# Refining a minibinder against a Providencia tail fiber assembly protein

The target was a tail fiber assembly protein from Providencia. Its binding site, formed largely by loops with contributions from strands and helices, mixed aromatic and aliphatic side chains with charged and polar ones.

Target sequence: MKNIKNFQPYLPENPIFGYEVLYLLSEDGQDWYAVQQEFELNSIKFEYDDTGEVVRFSQDISLLFPQGRSVVEIPLKVVSNLDLSQGRWRYDGKRIVPILQTQDDLISNANRQKQDLIQEATSVIAPLQDAIDLEIATEKETATLQEWKKYRVLLNRVDTSLAPNIDWPEKPE

Starting minibinder, 76 residues long: MKNYSILLDIYMKSKDGPSTPISEEVLEEAKEEIQKILDKLGIKEVIANVYDEDGNKARVFVEKDKDGEAELHIIR

Every structure, contact and outcome described here was computed, and none was measured. Each step applied one or two swaps to the best design so far and was judged against it.

## Step 1: Ile75Phe and Arg76Glu

In the binder's C-terminal loop, Ile75 rested against target Phe65. Arg76 lay against target Phe17, Val21 and Tyr33, with a hydrogen bond from its backbone to Tyr33. The variant came out behind in the prediction and was dropped. Both new residues kept the same partners, so the contacts do not explain the loss. Either the bulkier ring or the reversed charge may have been responsible.

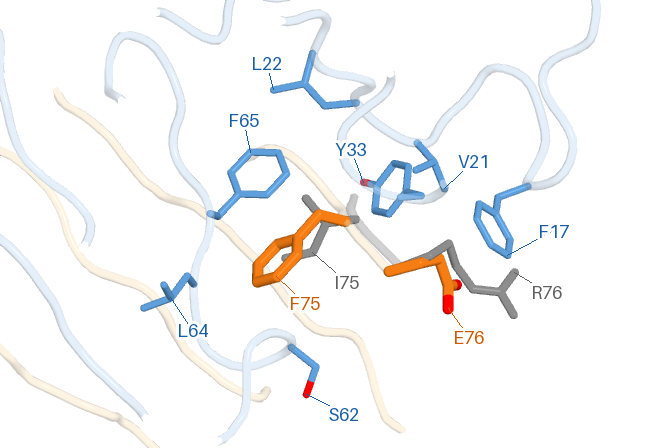
Ile75Phe and Arg76Glu near target Phe17, Tyr33 and Phe65, with old side chains gray, new ones orange and target residues blue. Throughout, dashed lines are the polar contacts of just the one model drawn; some don't hold up in repeat predictions, and the text doesn't count them.

## Step 2: Arg59Lys and Arg76Leu

Arg59, on the binder's third strand, hydrogen-bonded to the backbone of target Ser62, while Arg76 occupied the patch around target Tyr33. The calculation strongly disfavored this pair of swaps, and both arginines stayed. The variant could not be placed reliably on the target. Lysine has a shorter reach than arginine and leucine lacks its polar tip, but neither change could be blamed alone.

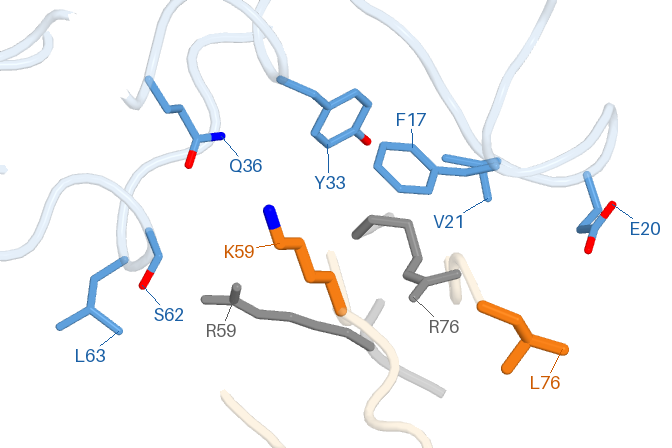
Arg59Lys and Arg76Leu laid onto the earlier design's pose, near target Ser62, Phe17 and Tyr33.

## Step 3: Leu7His and Glu45Asp

Binder Leu7, in a loop, only grazed target Leu63. Glu45, on the second strand, formed salt bridges with target Arg56 and Arg69 but also sat near the target's negatively charged Glu47. The variant came out ahead in the prediction, and both swaps were carried forward.

His7 made fuller contact with Leu63. Asp45, shorter by one methylene group, kept the salt bridges without the close approach to Glu47. Better packing, less repulsion or both could account for the gain.

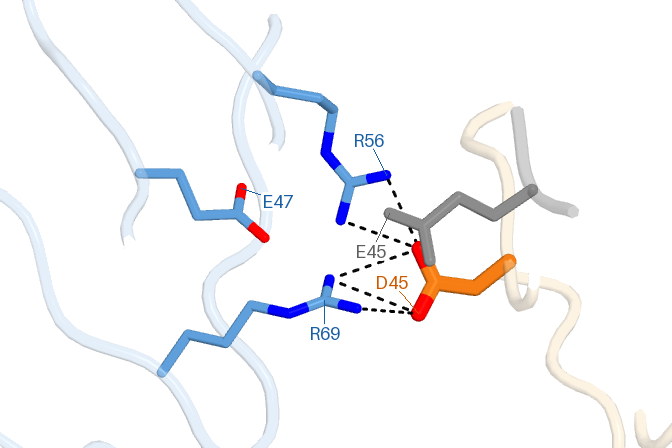
Glu45Asp with target Glu47, Arg56 and Arg69.

## Step 4: Asn3Asp

In the best design so far, the binder's loop residue Asn3 hydrogen-bonded to the backbone of target Leu84. Swapping it for aspartate left the prediction about level, so asparagine stayed. Asp3, whose charged side chain cannot donate a hydrogen bond, lost that link and merely brushed target Val55. The bond apparently contributed little.

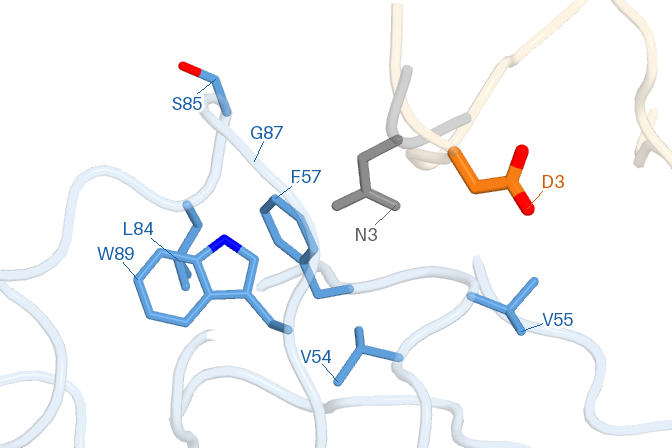
Asn3Asp near target Val55, Leu84 and Gly87.

## Step 5: Phe61Leu and Arg76Lys

Phe61, on the binder's third strand, leaned against target Phe65 and Gln67, and Arg76 met target Phe17, Val21 and Tyr33. The calculation showed no real preference, and the swaps were not kept. Leu61 and Lys76 preserved those contacts, and binder Lys44 no longer sat close to the like charge of target Arg69. Retaining hydrophobic character at one position and a long, positive side chain at the other seemed sufficient.

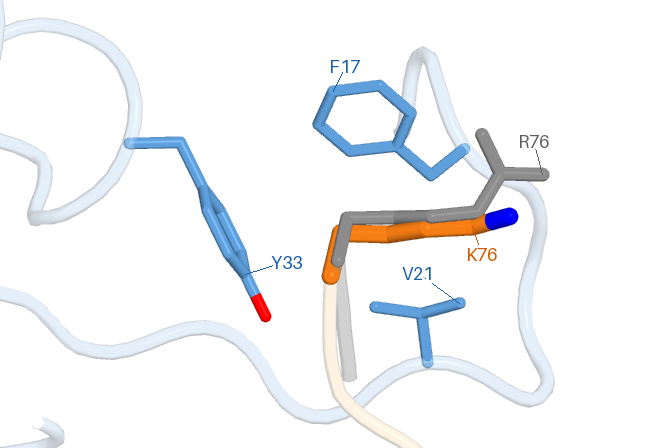
Arg76Lys beside target Phe17, Val21 and Tyr33.

## Step 6: Phe61Val and Ile74Tyr

Binder Phe61 touched target Phe65 and Gln67, while Ile74, on the fourth strand, shared a backbone-to-backbone hydrogen bond with target Leu22. This combination was disfavored by the calculation and set aside.

Tyr74 kept the bond and added contact with target Glu20 and Val21, and binder Lys44 again cleared target Arg69. Val61, however, reached only Phe65. Valine may have been too short there, although a cost from the tyrosine could not be excluded.

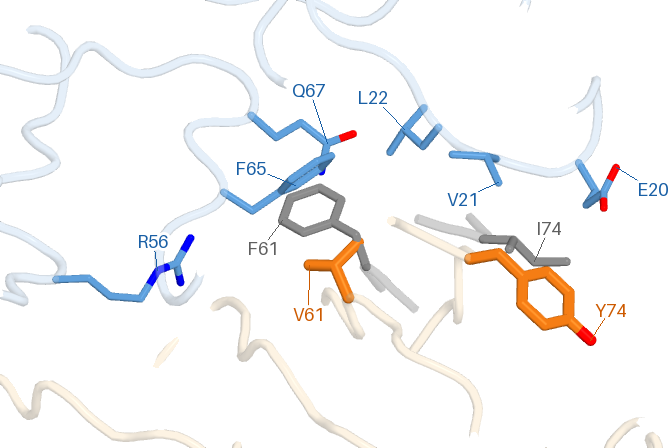
Phe61Val and Ile74Tyr with target Glu20, Val21, Leu22, Phe65 and Gln67.

## Step 7: Ile75Val and Arg76Asn

Binder Ile75 contacted target Phe65, and Arg76 spanned target Phe17, Val21 and Tyr33. With both shortened, the design came out neither ahead nor behind and was not adopted. Val75 still met Phe65, and Asn76 lost Val21 but kept the aromatic contacts and the backbone hydrogen bond. Elsewhere, binder Ser5 settled against target Phe57. A positive side chain at position 76 thus appeared dispensable.

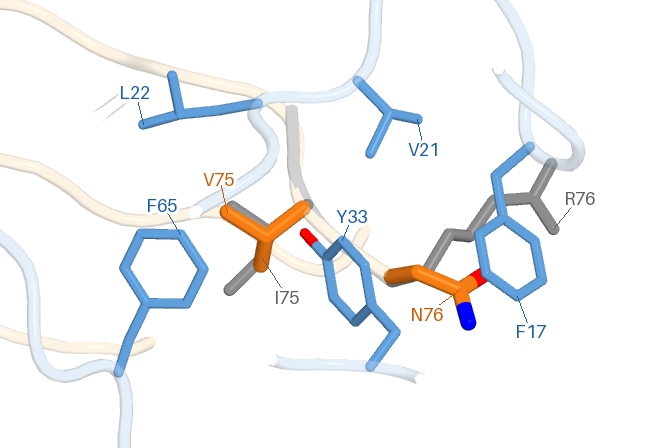
Ile75Val and Arg76Asn near target Phe17, Val21, Tyr33 and Phe65.

## Step 8: Ser5Asn

Ser5, in the binder's N-terminal loop, made only glancing contact with target Phe57. The calculation favored asparagine, and this variant became the best design so far.

Asn5 lay against Phe57 and hydrogen-bonded to its backbone, while binder Asn3 gained packing against target Gly87. Because the swap came alone, the gain belonged to it. The longer amide probably reached a backbone group that serine could not, steadying the loop against the target strand.

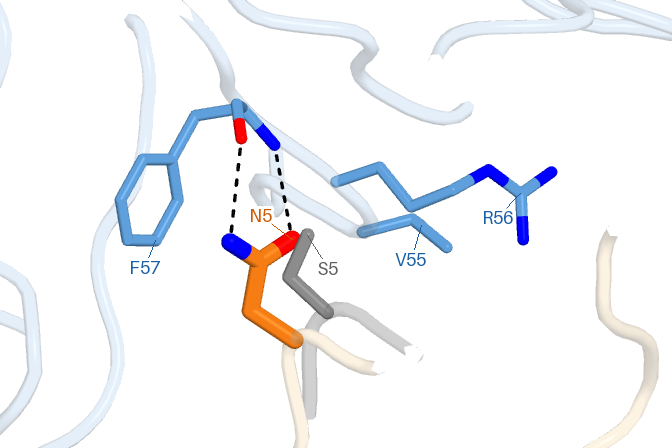
Ser5Asn alongside target Val55, Arg56 and Phe57.

## Step 9: Glu63Gly and Arg76Pro

Glu63, on the binder's third strand, hydrogen-bonded to target Gln67, as the backbone of Arg76 did to target Tyr33. In the prediction the variant fell behind, and it was discarded.

Gly63 had no lasting contact. Pro76 still touched target Phe17, Val21 and Tyr33 but lost the hydrogen bond, perhaps because proline constrains the backbone and has no amide hydrogen. Binder Asn3 also let go of target Gly87, though the like-charge approach of binder Lys44 disappeared. Any of the lost bonds might have mattered.

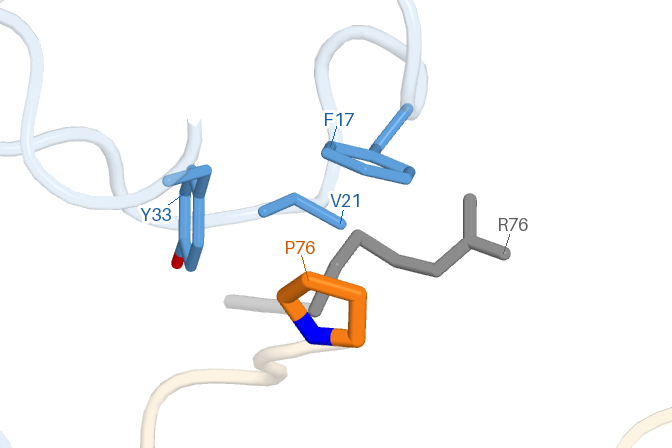
Arg76Pro with target Phe17, Val21 and Tyr33.

## Step 10: Arg59Glu and Arg76Val

Binder Arg59 bonded to the backbone of target Ser62, and Arg76 rested on target Phe17, Val21 and Tyr33. Their replacements came out far behind in the prediction and were rejected. No dependable binding arrangement emerged. As in step 2, a change at position 59 accompanied a branched hydrophobic residue at 76, leaving the cause unresolved.

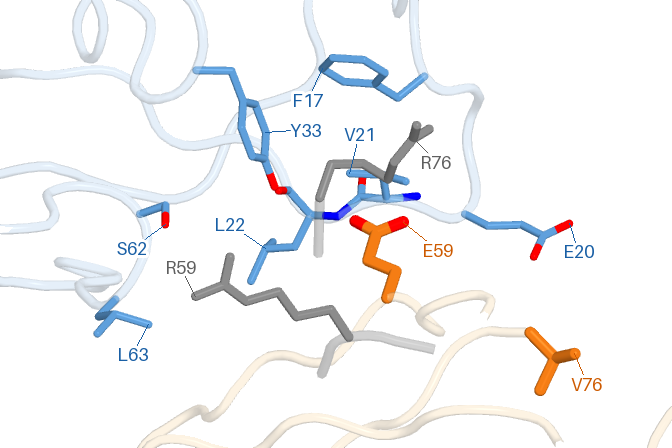
Arg59Glu and Arg76Val superimposed on the earlier design's pose, near target Ser62, Val21 and Tyr33.

## Step 11: Asn5Tyr and Ile75Leu

Binder Asn5 touched target Phe57 and bonded to its backbone, while Ile75 sat against target Phe65. The calculation disfavored these swaps by a wide margin, and neither was kept. The binder's position became too uncertain for contacts to be read. Replacing a compact amide with a large ring was a plausible cause, but leucine's different branching may also have contributed.

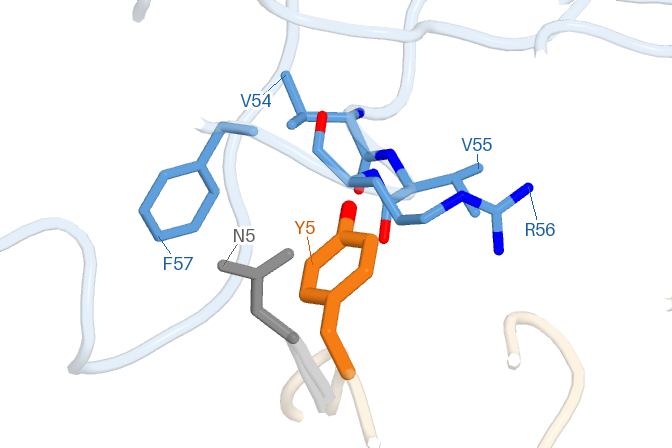
Asn5Tyr laid onto the earlier design's pose, beside target Val55, Arg56 and Phe57.

## Step 12: Ile74Leu

Binder Ile74 engaged target Leu22 through a hydrogen bond between their backbones. Leucine came out roughly even in the prediction, so isoleucine remained. Leu74 kept the bond and touched target Glu20, and binder Met1 met target Arg88. These added contacts apparently counted for little.

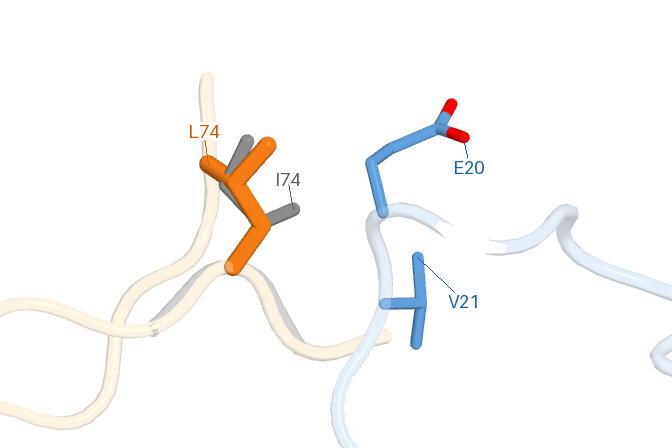
Ile74Leu near target Glu20 and Val21.

## Step 13: Arg59Asn and Ile74Leu

Binder Arg59 and Ile74 hydrogen-bonded to the target backbone at Ser62 and Leu22, respectively. The calculation neither favored nor disfavored the pair, and the best design so far stood.

Leu74 behaved as in step 12, while Asn59 made no persistent contact. The bond to Ser62 therefore seemed expendable, and its loss alone was unlikely to explain steps 2 and 10. Suspicion shifted toward leucine and valine at position 76, without clearing lysine or glutamate at 59.

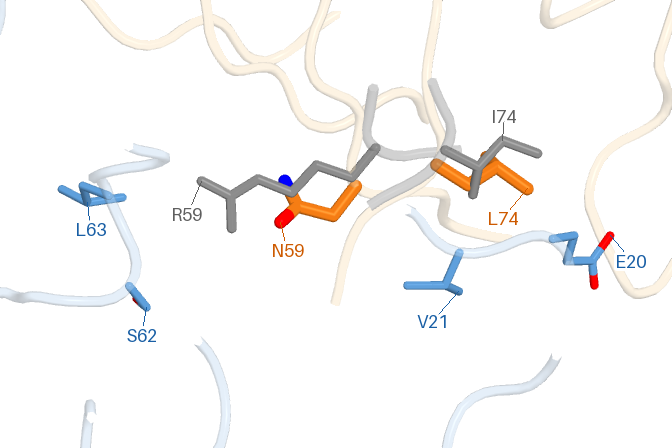
Arg59Asn and Ile74Leu with target Glu20, Val21, Ser62 and Leu63.

## Step 14: Asp16Ser and Ile47Leu

Asp16, in a binder loop, had no regular partner on the target. Ile47, on the second strand, nestled against target Arg56, Leu64 and Phe65. The prediction put the variant ahead, and both swaps were retained.

Ser16 likewise found no partner, whereas Leu47 kept the old contacts and also reached target Leu63. Leucine branches farther from the backbone than isoleucine and may have fitted this hydrophobic patch better. An indirect effect of Ser16 remained possible.

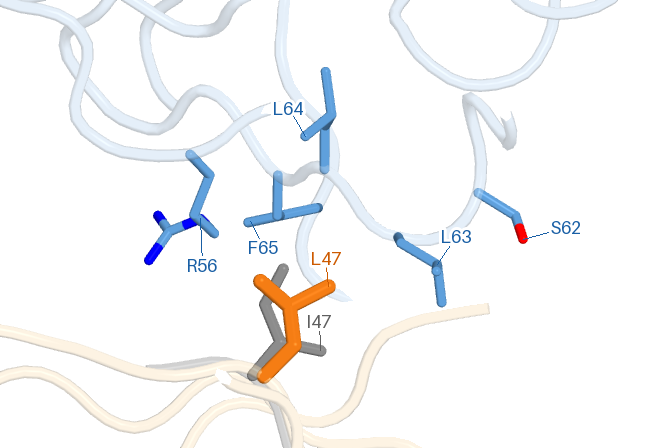
Ile47Leu among target Arg56, Leu63, Leu64 and Phe65.

## Step 15: Phe61Trp and Ile74Val

Binder Phe61 lay against target Phe65 and Gln67, and Ile74 paired with the backbone of target Leu22. These swaps came out behind in the prediction and were dropped. Val74 kept the backbone bond and Trp61 added contact with Leu22, but binder Glu63 lost its hydrogen bond to Gln67. The larger ring may have disturbed its strand neighbor, though valine's share was not isolated.

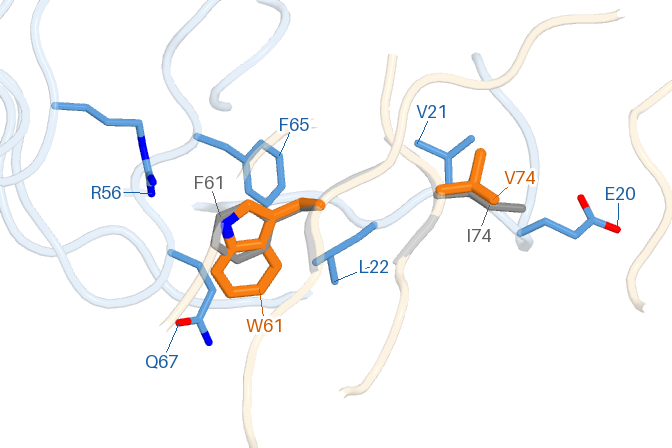
Phe61Trp and Ile74Val near target Leu22, Phe65 and Gln67.

## Step 16: Asn3Trp

Binder Asn3 now hydrogen-bonded to the backbone of target Gly87. Tryptophan made little difference to the calculation and was not adopted. Trp3 gave up that bond and rested against target Arg88, suggesting an even trade at a tolerant position.

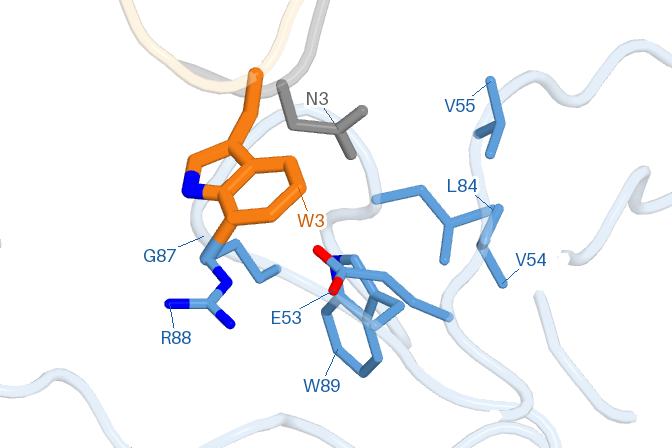
Asn3Trp beside target Gly87, Arg88 and Trp89.

## The final design

The best design overall came from step 14 and carried Ser5Asn, Leu7His, Asp16Ser, Glu45Asp and Ile47Leu. It came out far ahead of the start in the prediction, with a confidently modelled interface.

Final sequence: MKNYNIHLDIYMKSKSGPSTPISEEVLEEAKEEIQKILDKLGIKDVLANVYDEDGNKARVFVEKDKDGEAELHIIR

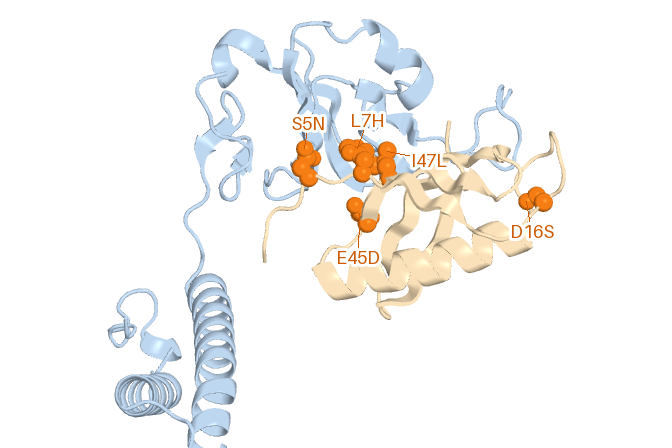
The whole final complex, with the target pale blue, the binder pale orange and side chains that differ from the start as orange spheres.

## What this target wants from a binder

The predictions favored hydrophobic cover for target Leu63, Leu64 and Phe65, supplied by binder Leu47, Phe61 and Ile75. Around it they favored well-placed polar groups: Asn5 bonding to the backbone of target Phe57, His7 touching target Leu63 and bonding to its backbone, and Asp45 pairing with target Arg56 and Arg69 while avoiding target Glu47. Of the retained swaps, only Ser5Asn was tested alone.

At the binder's C-terminus, the backbones of residues 74 and 76 bonded to target Leu22 and Tyr33, and a polar arginine, lysine or asparagine suited position 76. Position 3 accepted very different side chains, and leucine at 61 or 74, valine at 75 and asparagine at 59 were tolerated.

The calculation disfavored designs with valine or tryptophan at 61, glycine at 63, phenylalanine at 75, or glutamate or proline at 76. It most strongly disfavored leucine or valine at 76 combined with lysine or glutamate at 59, and tyrosine at 5 combined with leucine at 75. Each of these warnings came from a paired swap, so each marks a combination to avoid more firmly than any single residue.